Q: How can a small helical binder grip a surface that mixes aromatic side chains with loops full of polar and charged groups? That is the problem posed by this site on a DinB-like domain-containing protein from Chloroflexota.

Target: MVRPVETVSLSMERNWEMIDSALAGLDESAMTRQPTEQCNSIAWLLWHLSRVTDMFINTRFQGKTQAWAADGWHEKFEMAADEEDRGVGWSAAQVAQWRPPAKEVQVGYYEAMKAQTREFLATVSDEELERKIEIRNQPAPLPIGVAMGQLVWDTVAHGGQIAYLRGFFQGMGWFPR

Starting minibinder, 72 residues: MTRRERFRRELAEAEVAADAIIDRHGDNLANYELVQNARLFYQHLRAYFDDGDFDAFETLLRKFQRFLRDYQ

Predicted structure:
């Protein structure tokens, strides 16, 4: 019998492999490049999906303070400890004006979110997946196991945009063999 | 004004507000959940109104108003 955690873990691991491959060899300057002034950058996409992961895994599922604040990532990004800001509602001008830290710091936060997600998925019980949670911006409570689908969708969709932009900026053929 | 008459007006205003969120944010994938949540709020409000469950309607309306303050 396939457990929900196995499906989520496979989806997340494949997505992370894709993102890792897309970021490998990506020029530092390409991190902030927007294809047009109306588009998000790879840096924004990576930060957004990392913030969403932090919010879901640490706060929504476990009731913890996000690593963004608790582990001082907001300081390395030179940004506020605001646990709600994950880039939702940002304008293209805000994306363009945003000055993220070095790629290494951006990847560091992403790597920390991968590690914490792996730990959560390895330890969460089937009973806990049935527990209903309230989500601030949603009208009805939902089981953690269902909310994991929202996390998977968001990170895969934005990971796919990173992968597309990698090819657009630096050419095709970056896919791992 | 009756409770039902007031809530009919609130429901109409909620529809307009939800549509405004969708119009403002609907062209950026990062905002897809925001747009979807605005739709879901309205759908749930409509259902409670149609069922006459005005206590649930009022409770959900307050949550929707907090959502609007964050994203309008």
């Amino acid at each position: 019998m396939v457990r929900p955690v196995e499906t989520v873990s496979l989806s997340m691991e494949r997505n992370w492999e894709m993102i890792d491959s897309a970021l490998a060899g990506l020029d530092e300057s390409a991190m902030t490049r927007q294809p047009t002034e109306q588009c998000n950058s790879i840096a924004w996409l990576l930060w957004h999906l990392s913030r969403v992961t932090d919010m879901f895994i640490n706060t929504r599922f476990q009731g913890k303070t996000q690593a963004w604040a608790a582990d001082g990532w907001h300081e390395k990004f030179e940004m506020a400890a605001d646990e709600e800001d994950r880039g939702v509602g940002w304008s293209a001008a805000q994306v363009a004006q945003w000055r993220p830290p070095a790629k290494e710091v951006q990847v560091g936060y992403y790597e920390a979110m991968k590690a914490q997600t792996r730990e959560f998925l390895a330890t969460v019980s089937d009973e806990e997946l049935e527990r209903k949670i309230e989500i601030r911006n949603q009208p009805a409570p939902l089981p953690i196991g269902v909310a994991m689908g929202q996390l998977v969708w968001d990170t895969v969709a934005h990971g796919g945009q990173i992968a597309y932009l990698r090819g657009f900026f630096q050419g095709m053929g970056w896919f791992p063999r | 004004m009756t409770r039902r008459e007031r809530f009919r007006r609130e429901l109409a205003e909620a529809e307009v507000a939800a549509d405004a969120i969708i119009d403002r944010h609907g062209d950026n994938l990062a905002n897809y959940e925001l747009v979807q949540n605005a739709r879901l709020f309205y759908q749930h409000l409509r259902a409670y109104f149609d069922d006459g469950d005005f206590d649930a309607f009022e409770t959900l309306l307050r949550k929707f108003q907090r959502f609007l303050r964050d994203y309008q």

A: It has to cover the greasy patches while finding partners for the polar groups it buries. All structures and binding outcomes here are computed, not measured. Each mutant is compared with the parent sequence, the best design so far, and every edit is on the binder.

Q: What happens with Ala30 to Leu, Leu34 to Met and Phe67 to Tyr?

A: The mutant ranks worse, with no reliable predicted pose. In the parent, loop residue Ala30 rests on target Trp44, Leu34 in helix 2 on target Val88, and Phe67 in helix 3 on target Asn137. Leucine may crowd alanine's spot, but any of these edits could be responsible.

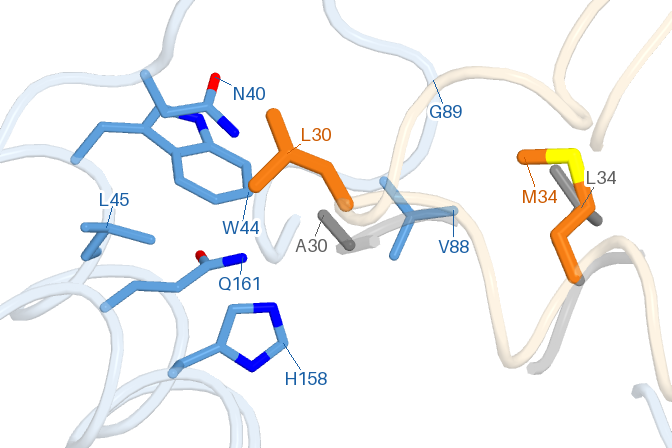
Ala30 to Leu and Leu34 to Met, overlaid on the parent's pose near target Trp44 and Val88, with old side chains gray, new ones orange and target residues blue. Throughout, dashed lines are the polar contacts of just the one model drawn; the description keeps to bonds found in a majority of the models.

Q: And Asn37 to Leu with Phe67 to His?

A: This ranks far worse, and its placement is uncertain. Asn37, in helix 2, normally hydrogen-bonds to the backbone of target Asn137. Leucine's side chain cannot do that, and histidine offers the same target residue less nonpolar surface than phenylalanine.

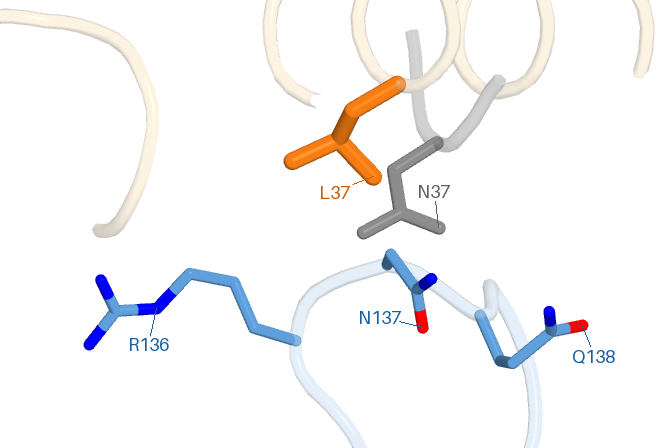
Asn37 to Leu beside target Arg136, Asn137 and Gln138.

Q: What about Asn31 to Thr, Leu60 to Gly, Asp70 to Glu and Tyr71 to His?

A: Together they rank worse, leaving no trustworthy pose. The parent's Asn31 hydrogen-bonds to the target's Gly89 backbone, Leu60 covers target Pro139, Asp70 pairs with target Arg136, and Tyr71 hydrogen-bonds to target Asn137. Glycine removes a side chain and may loosen helix 3, though its effect is not isolated.

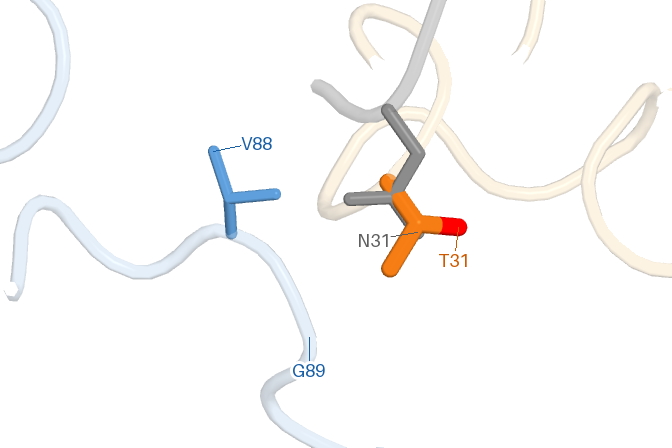
Asn31 to Thr near target Val88 and Gly89.

Q: How do Phe41 to Asp, Asp70 to Phe and Tyr71 to Gln fare?

A: Far worse, with no dependable binding arrangement. Phe41, in helix 2, lies across target Asn137, Gln138 and Pro139. The mutant puts a charge at that packing site while removing the one facing target Arg136, plausibly a mismatch in both places.

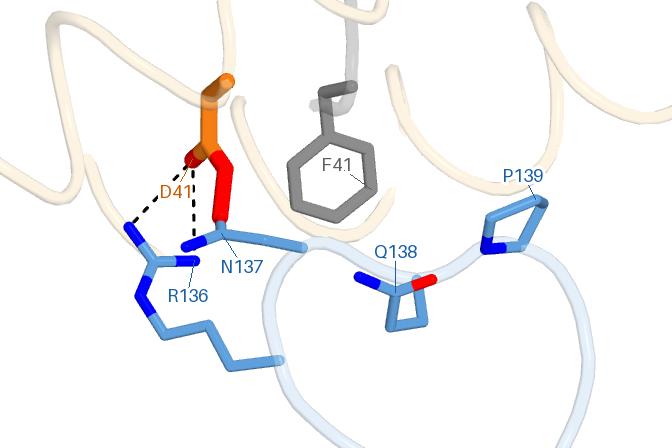
Phe41 to Asp against the target loop from Arg136 to Pro139.

Q: Suppose Phe67 to Lys comes with Asp70 to Leu?

A: The pair ranks far worse, and no pose is convincing. Leucine cannot keep the salt bridge to target Arg136, and lysine replaces a ring with a positive charge that the arginine may repel.

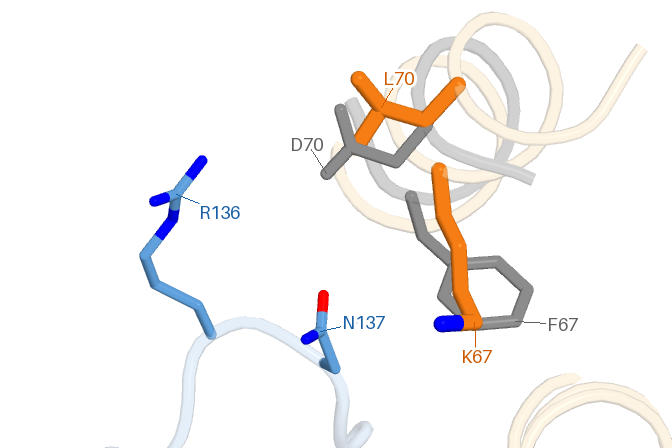
Phe67 to Lys and Asp70 to Leu near target Arg136 and Asn137.

Q: What comes of Phe41 to Ile, Phe67 to Thr and Asp70 to Gln?

A: A far worse ranking, without a clear pose. Both rings that meet target Asn137 give way to smaller, beta-branched side chains, which probably cover it less well. Glutamine is polar but lacks the charge to pair with target Arg136.

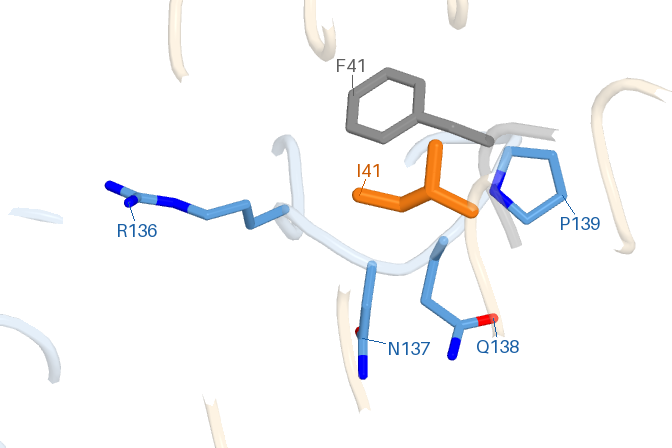
Phe41 to Ile beside target Asn137, Gln138 and Pro139.

Q: And Asn37 to Gln, Phe41 to Thr and Tyr71 to Glu?

A: This mutant ranks far worse and cannot be placed with confidence. All the replaced residues touch target Asn137 in the parent. Glutamine may be too long for the backbone hydrogen bond, while the other edits strip away aromatic surface.

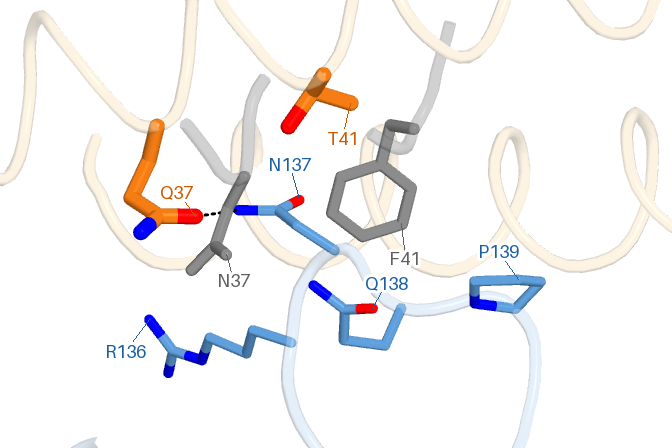
Phe41 to Thr and Asn37 to Gln along target Arg136 to Pro139.

Q: What do Leu29 to Ile and His44 to Tyr do?

A: The ranking stays about level, so the parent remains. Leu29, in the loop, sits against target Trp153 and Gln161, whereas isoleucine only grazes Gln161. In helix 2, Tyr44 extends histidine's contact with target Pro139 to Ala140, while binder Tyr71 stops leaning on target Asn137. Gains and losses may cancel.

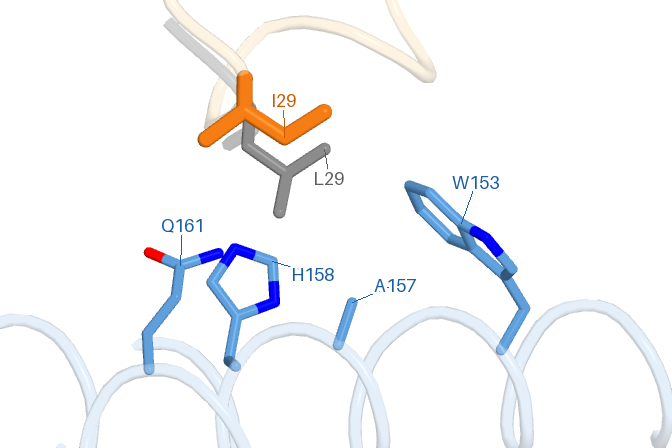
Leu29 to Ile near target Trp153 and Gln161.

Q: How about Asn31 to Lys, Glu33 to Phe and Phe41 to Gly?

A: These rank far worse, with the pose unresolved. Glu33 has no steady contact in this parent, but Asn31 bonds to target Gly89, and glycine erases the ring covering target Pro139. Every replacement of Phe41 so far accompanies a large drop, suggesting that the ring matters, although it never changes alone.

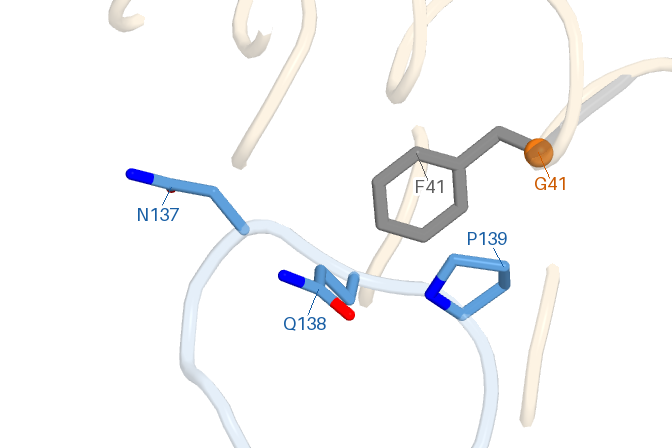
Phe41 to Gly, overlaid on the parent's pose beside target Asn137, Gln138 and Pro139.

Q: What follows from His25 to Tyr, Asn37 to Ser, His44 to Tyr and Asp70 to Glu?

A: The mutant ranks better and becomes the parent sequence. Tyr25, in helix 1, settles onto target Gly89, which histidine only brushes. Ser37 packs less than asparagine but keeps the bond to the target's Asn137 backbone. Tyr44 reaches target Ala140, and Glu70 preserves the salt bridge to target Arg136.

Binder Ala30 also gains contact with target His48 and a backbone hydrogen bond to target His158, while binder Tyr71 leaves target Asn137 and binder Lys63 loses its bond to target Ile135. No single edit can take the credit.

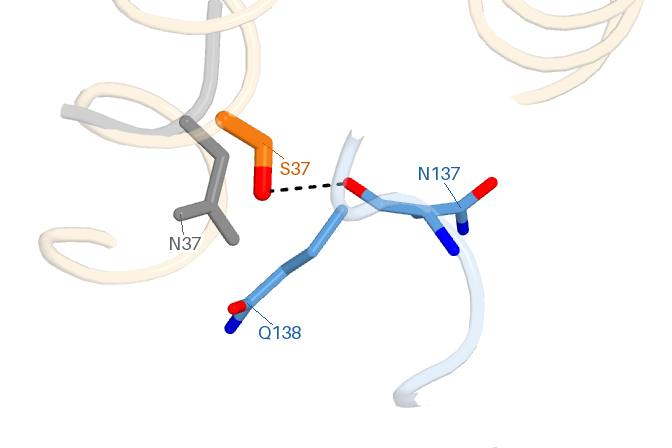
Asn37 to Ser beside target Asn137 and Gln138.

Q: What about Tyr25 to Lys, Leu34 to Glu and Leu60 to Pro?

A: They rank far worse. Lys25 and Glu34 lose hold of target Gly89 and Val88, a stretch that seems to suit uncharged surfaces. Pro60 still touches target Pro139 but may distort helix 3. Binder Ala30 loses both target histidines, and binder Arg66 approaches target Arg136, gaining a backbone hydrogen bond but bringing like charges together.

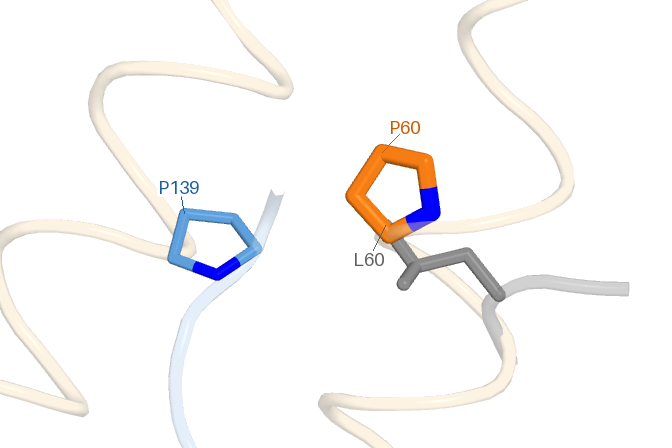
Leu60 to Pro against target Pro139.

Q: And Tyr25 to His with Phe67 to Leu?

A: The ranking is essentially unchanged, and neither edit is kept. His25 now rests on target Gly89 as tyrosine does, Leu67 maintains contact with target Asn137, and binder Tyr71 picks up target Val88. Position 67 evidently need not be aromatic.

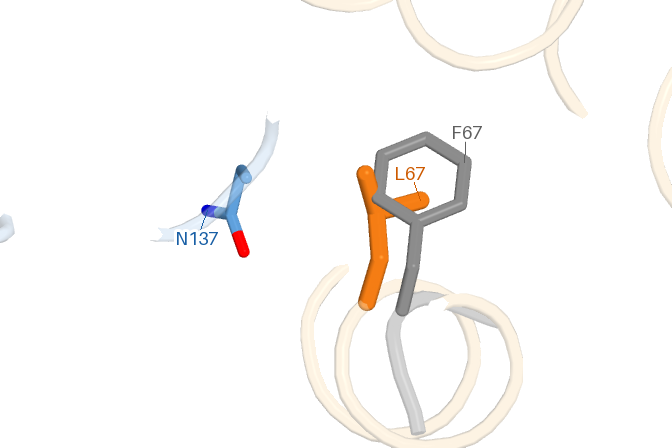
Phe67 to Leu next to target Asn137.

Q: How does Tyr25 to Leu with Glu70 to Trp compare?

A: It ranks worse. Leu25 makes no lasting contact with target Gly89. Trp70 lies against target Glu84 and Arg136 but gives up the salt bridge, and binder Ala30 loses target His48 and His158. Added contacts with target Arg136 and Asn137 apparently do not compensate.

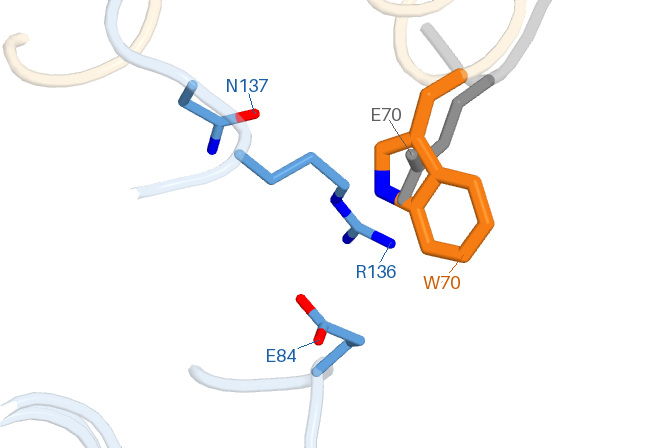
Glu70 to Trp among target Glu84, Arg136 and Asn137.

Q: What happens with Asp19 to Gln and Phe67 to Leu?

A: This pair ranks better, and both edits pass into the parent sequence. Leu67 again takes over the contact with target Asn137, and binder Tyr71 again meets target Val88. Position 19, in helix 1, has no steady target contact before or after. The earlier Leu67 mutant differs at both 19 and 25, and the contacts do not explain why this one does better.

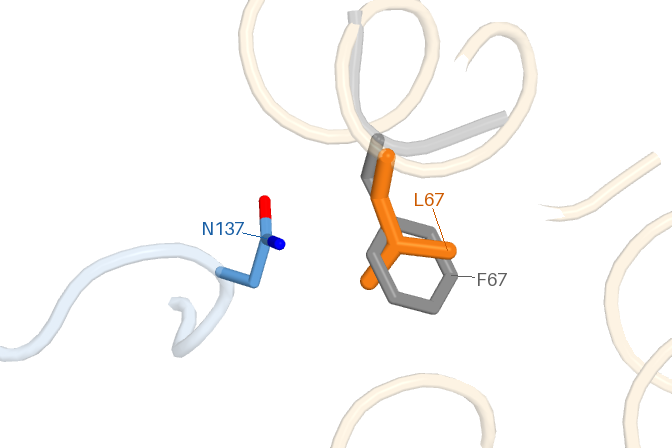
Phe67 to Leu with target Asn137 alongside.

Q: And Tyr25 to Val, Ala30 to Glu and Glu33 to Gly?

A: The result ranks far worse. In this parent, Glu33 in helix 2 forms salt bridges with target Arg60 and Arg86 and hydrogen-bonds to target Gln138. Glycine forfeits all of that, probably at a high cost. Glu30 hydrogen-bonds to target Asn40 and His158 but loses His48, and Val25 leaves target Gly89. Binder Leu34 and Leu67 also lose their packing.

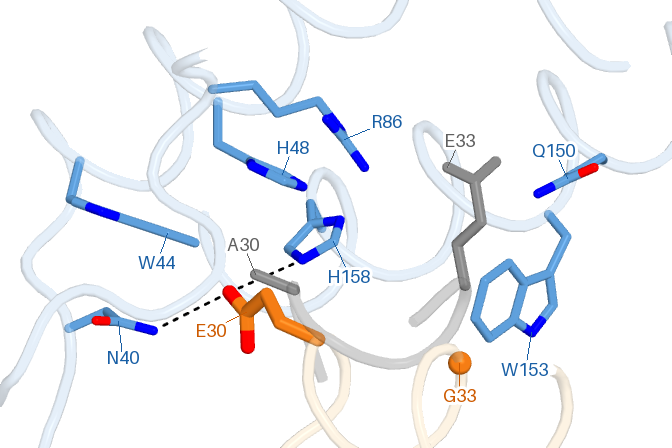
Ala30 to Glu and Glu33 to Gly near target Trp44, His48, Arg86 and His158.

Q: What do Tyr32 to Asp, Asp50 to Glu and Leu68 to Val give?

A: A better-ranked mutant, which becomes the parent sequence with all three edits. Asp32, in helix 2, touches target Trp153 as tyrosine does, so a ring is not required there. Positions 50 and 68 have no steady target contact either way, and binder Lys63 loses its salt bridge to target Glu134. These contacts leave the gain unexplained.

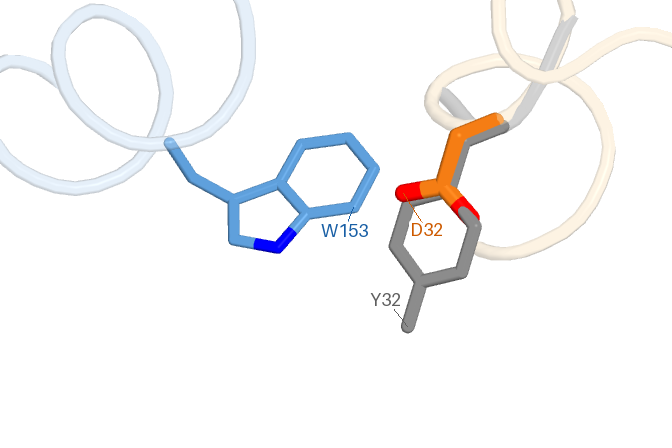
Tyr32 to Asp beside target Trp153.

Q: How about Ala30 to Ser, Leu60 to Thr and Leu67 to Trp?

A: That combination ranks worse. Ser30 keeps target Trp44 and hydrogen-bonds to target Asn40, but loses His48 and the backbone bond to His158. Thr60 and Trp67 still touch target Pro139 and Asn137, respectively. Hydrogen bonds around Asn137 rearrange, while binder Leu29 leaves target Trp153 and binder Glu33 parts from target Arg60, suggesting a less snug fit around the binder's loop.

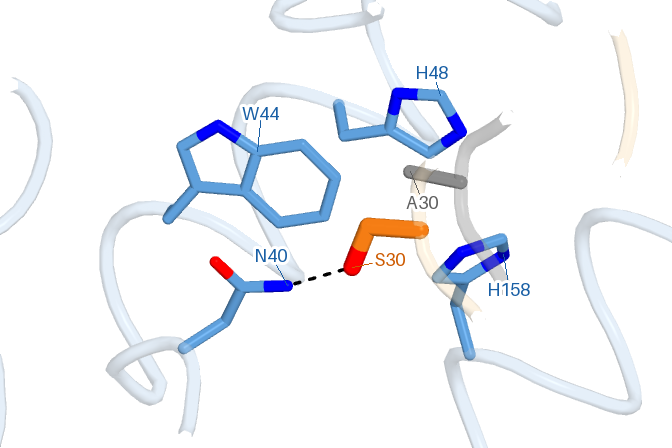
Ala30 to Ser among target Asn40, Trp44, His48 and His158.

Q: Which design comes out best overall?

A: The current parent, which ranks far better than the start and has a confidently predicted interface. It carries Asp19 to Gln, His25 to Tyr, Tyr32 to Asp, Asn37 to Ser, His44 to Tyr, Asp50 to Glu, Phe67 to Leu, Leu68 to Val and Asp70 to Glu.

Final sequence: MTRRERFRRELAEAEVAAQAIIDRYGDNLANDELVQSARLFYQYLRAYFEDGDFDAFETLLRKFQRLVREYQ

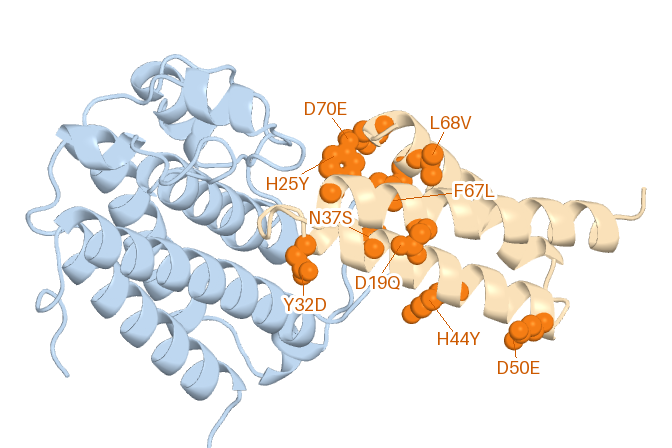
The whole final complex, with the target pale blue, the binder pale orange and side chains that differ from the start as orange spheres.

Q: What does this target want from a binder?

A: The predictions favor nonpolar cover from binder Leu40, Phe41, Tyr44, Leu60 and Leu67 over the target loop from Asn137 to Ala140, with a short hydrogen-bond donor at binder position 37 for its backbone. They favor acids at binder positions 33, facing target Arg60 and Arg86, and 70, facing target Arg136.

Around the binder's loop, they favor little Ala30 against target Trp44 and His48, Leu29 on target Trp153, and Asn28 and Asn31 bonding to target Asn40 and Gly89. A ring at binder position 25 suits target Gly89, and binder Leu34 suits target Val88.

Because edits come in groups, each preference is an inference. With that caution, the predictions argue against replacing Phe41, enlarging Ala30, removing either acid, putting charges at positions 25, 34 or 67, and placing glycine or proline in the binder's interface helices.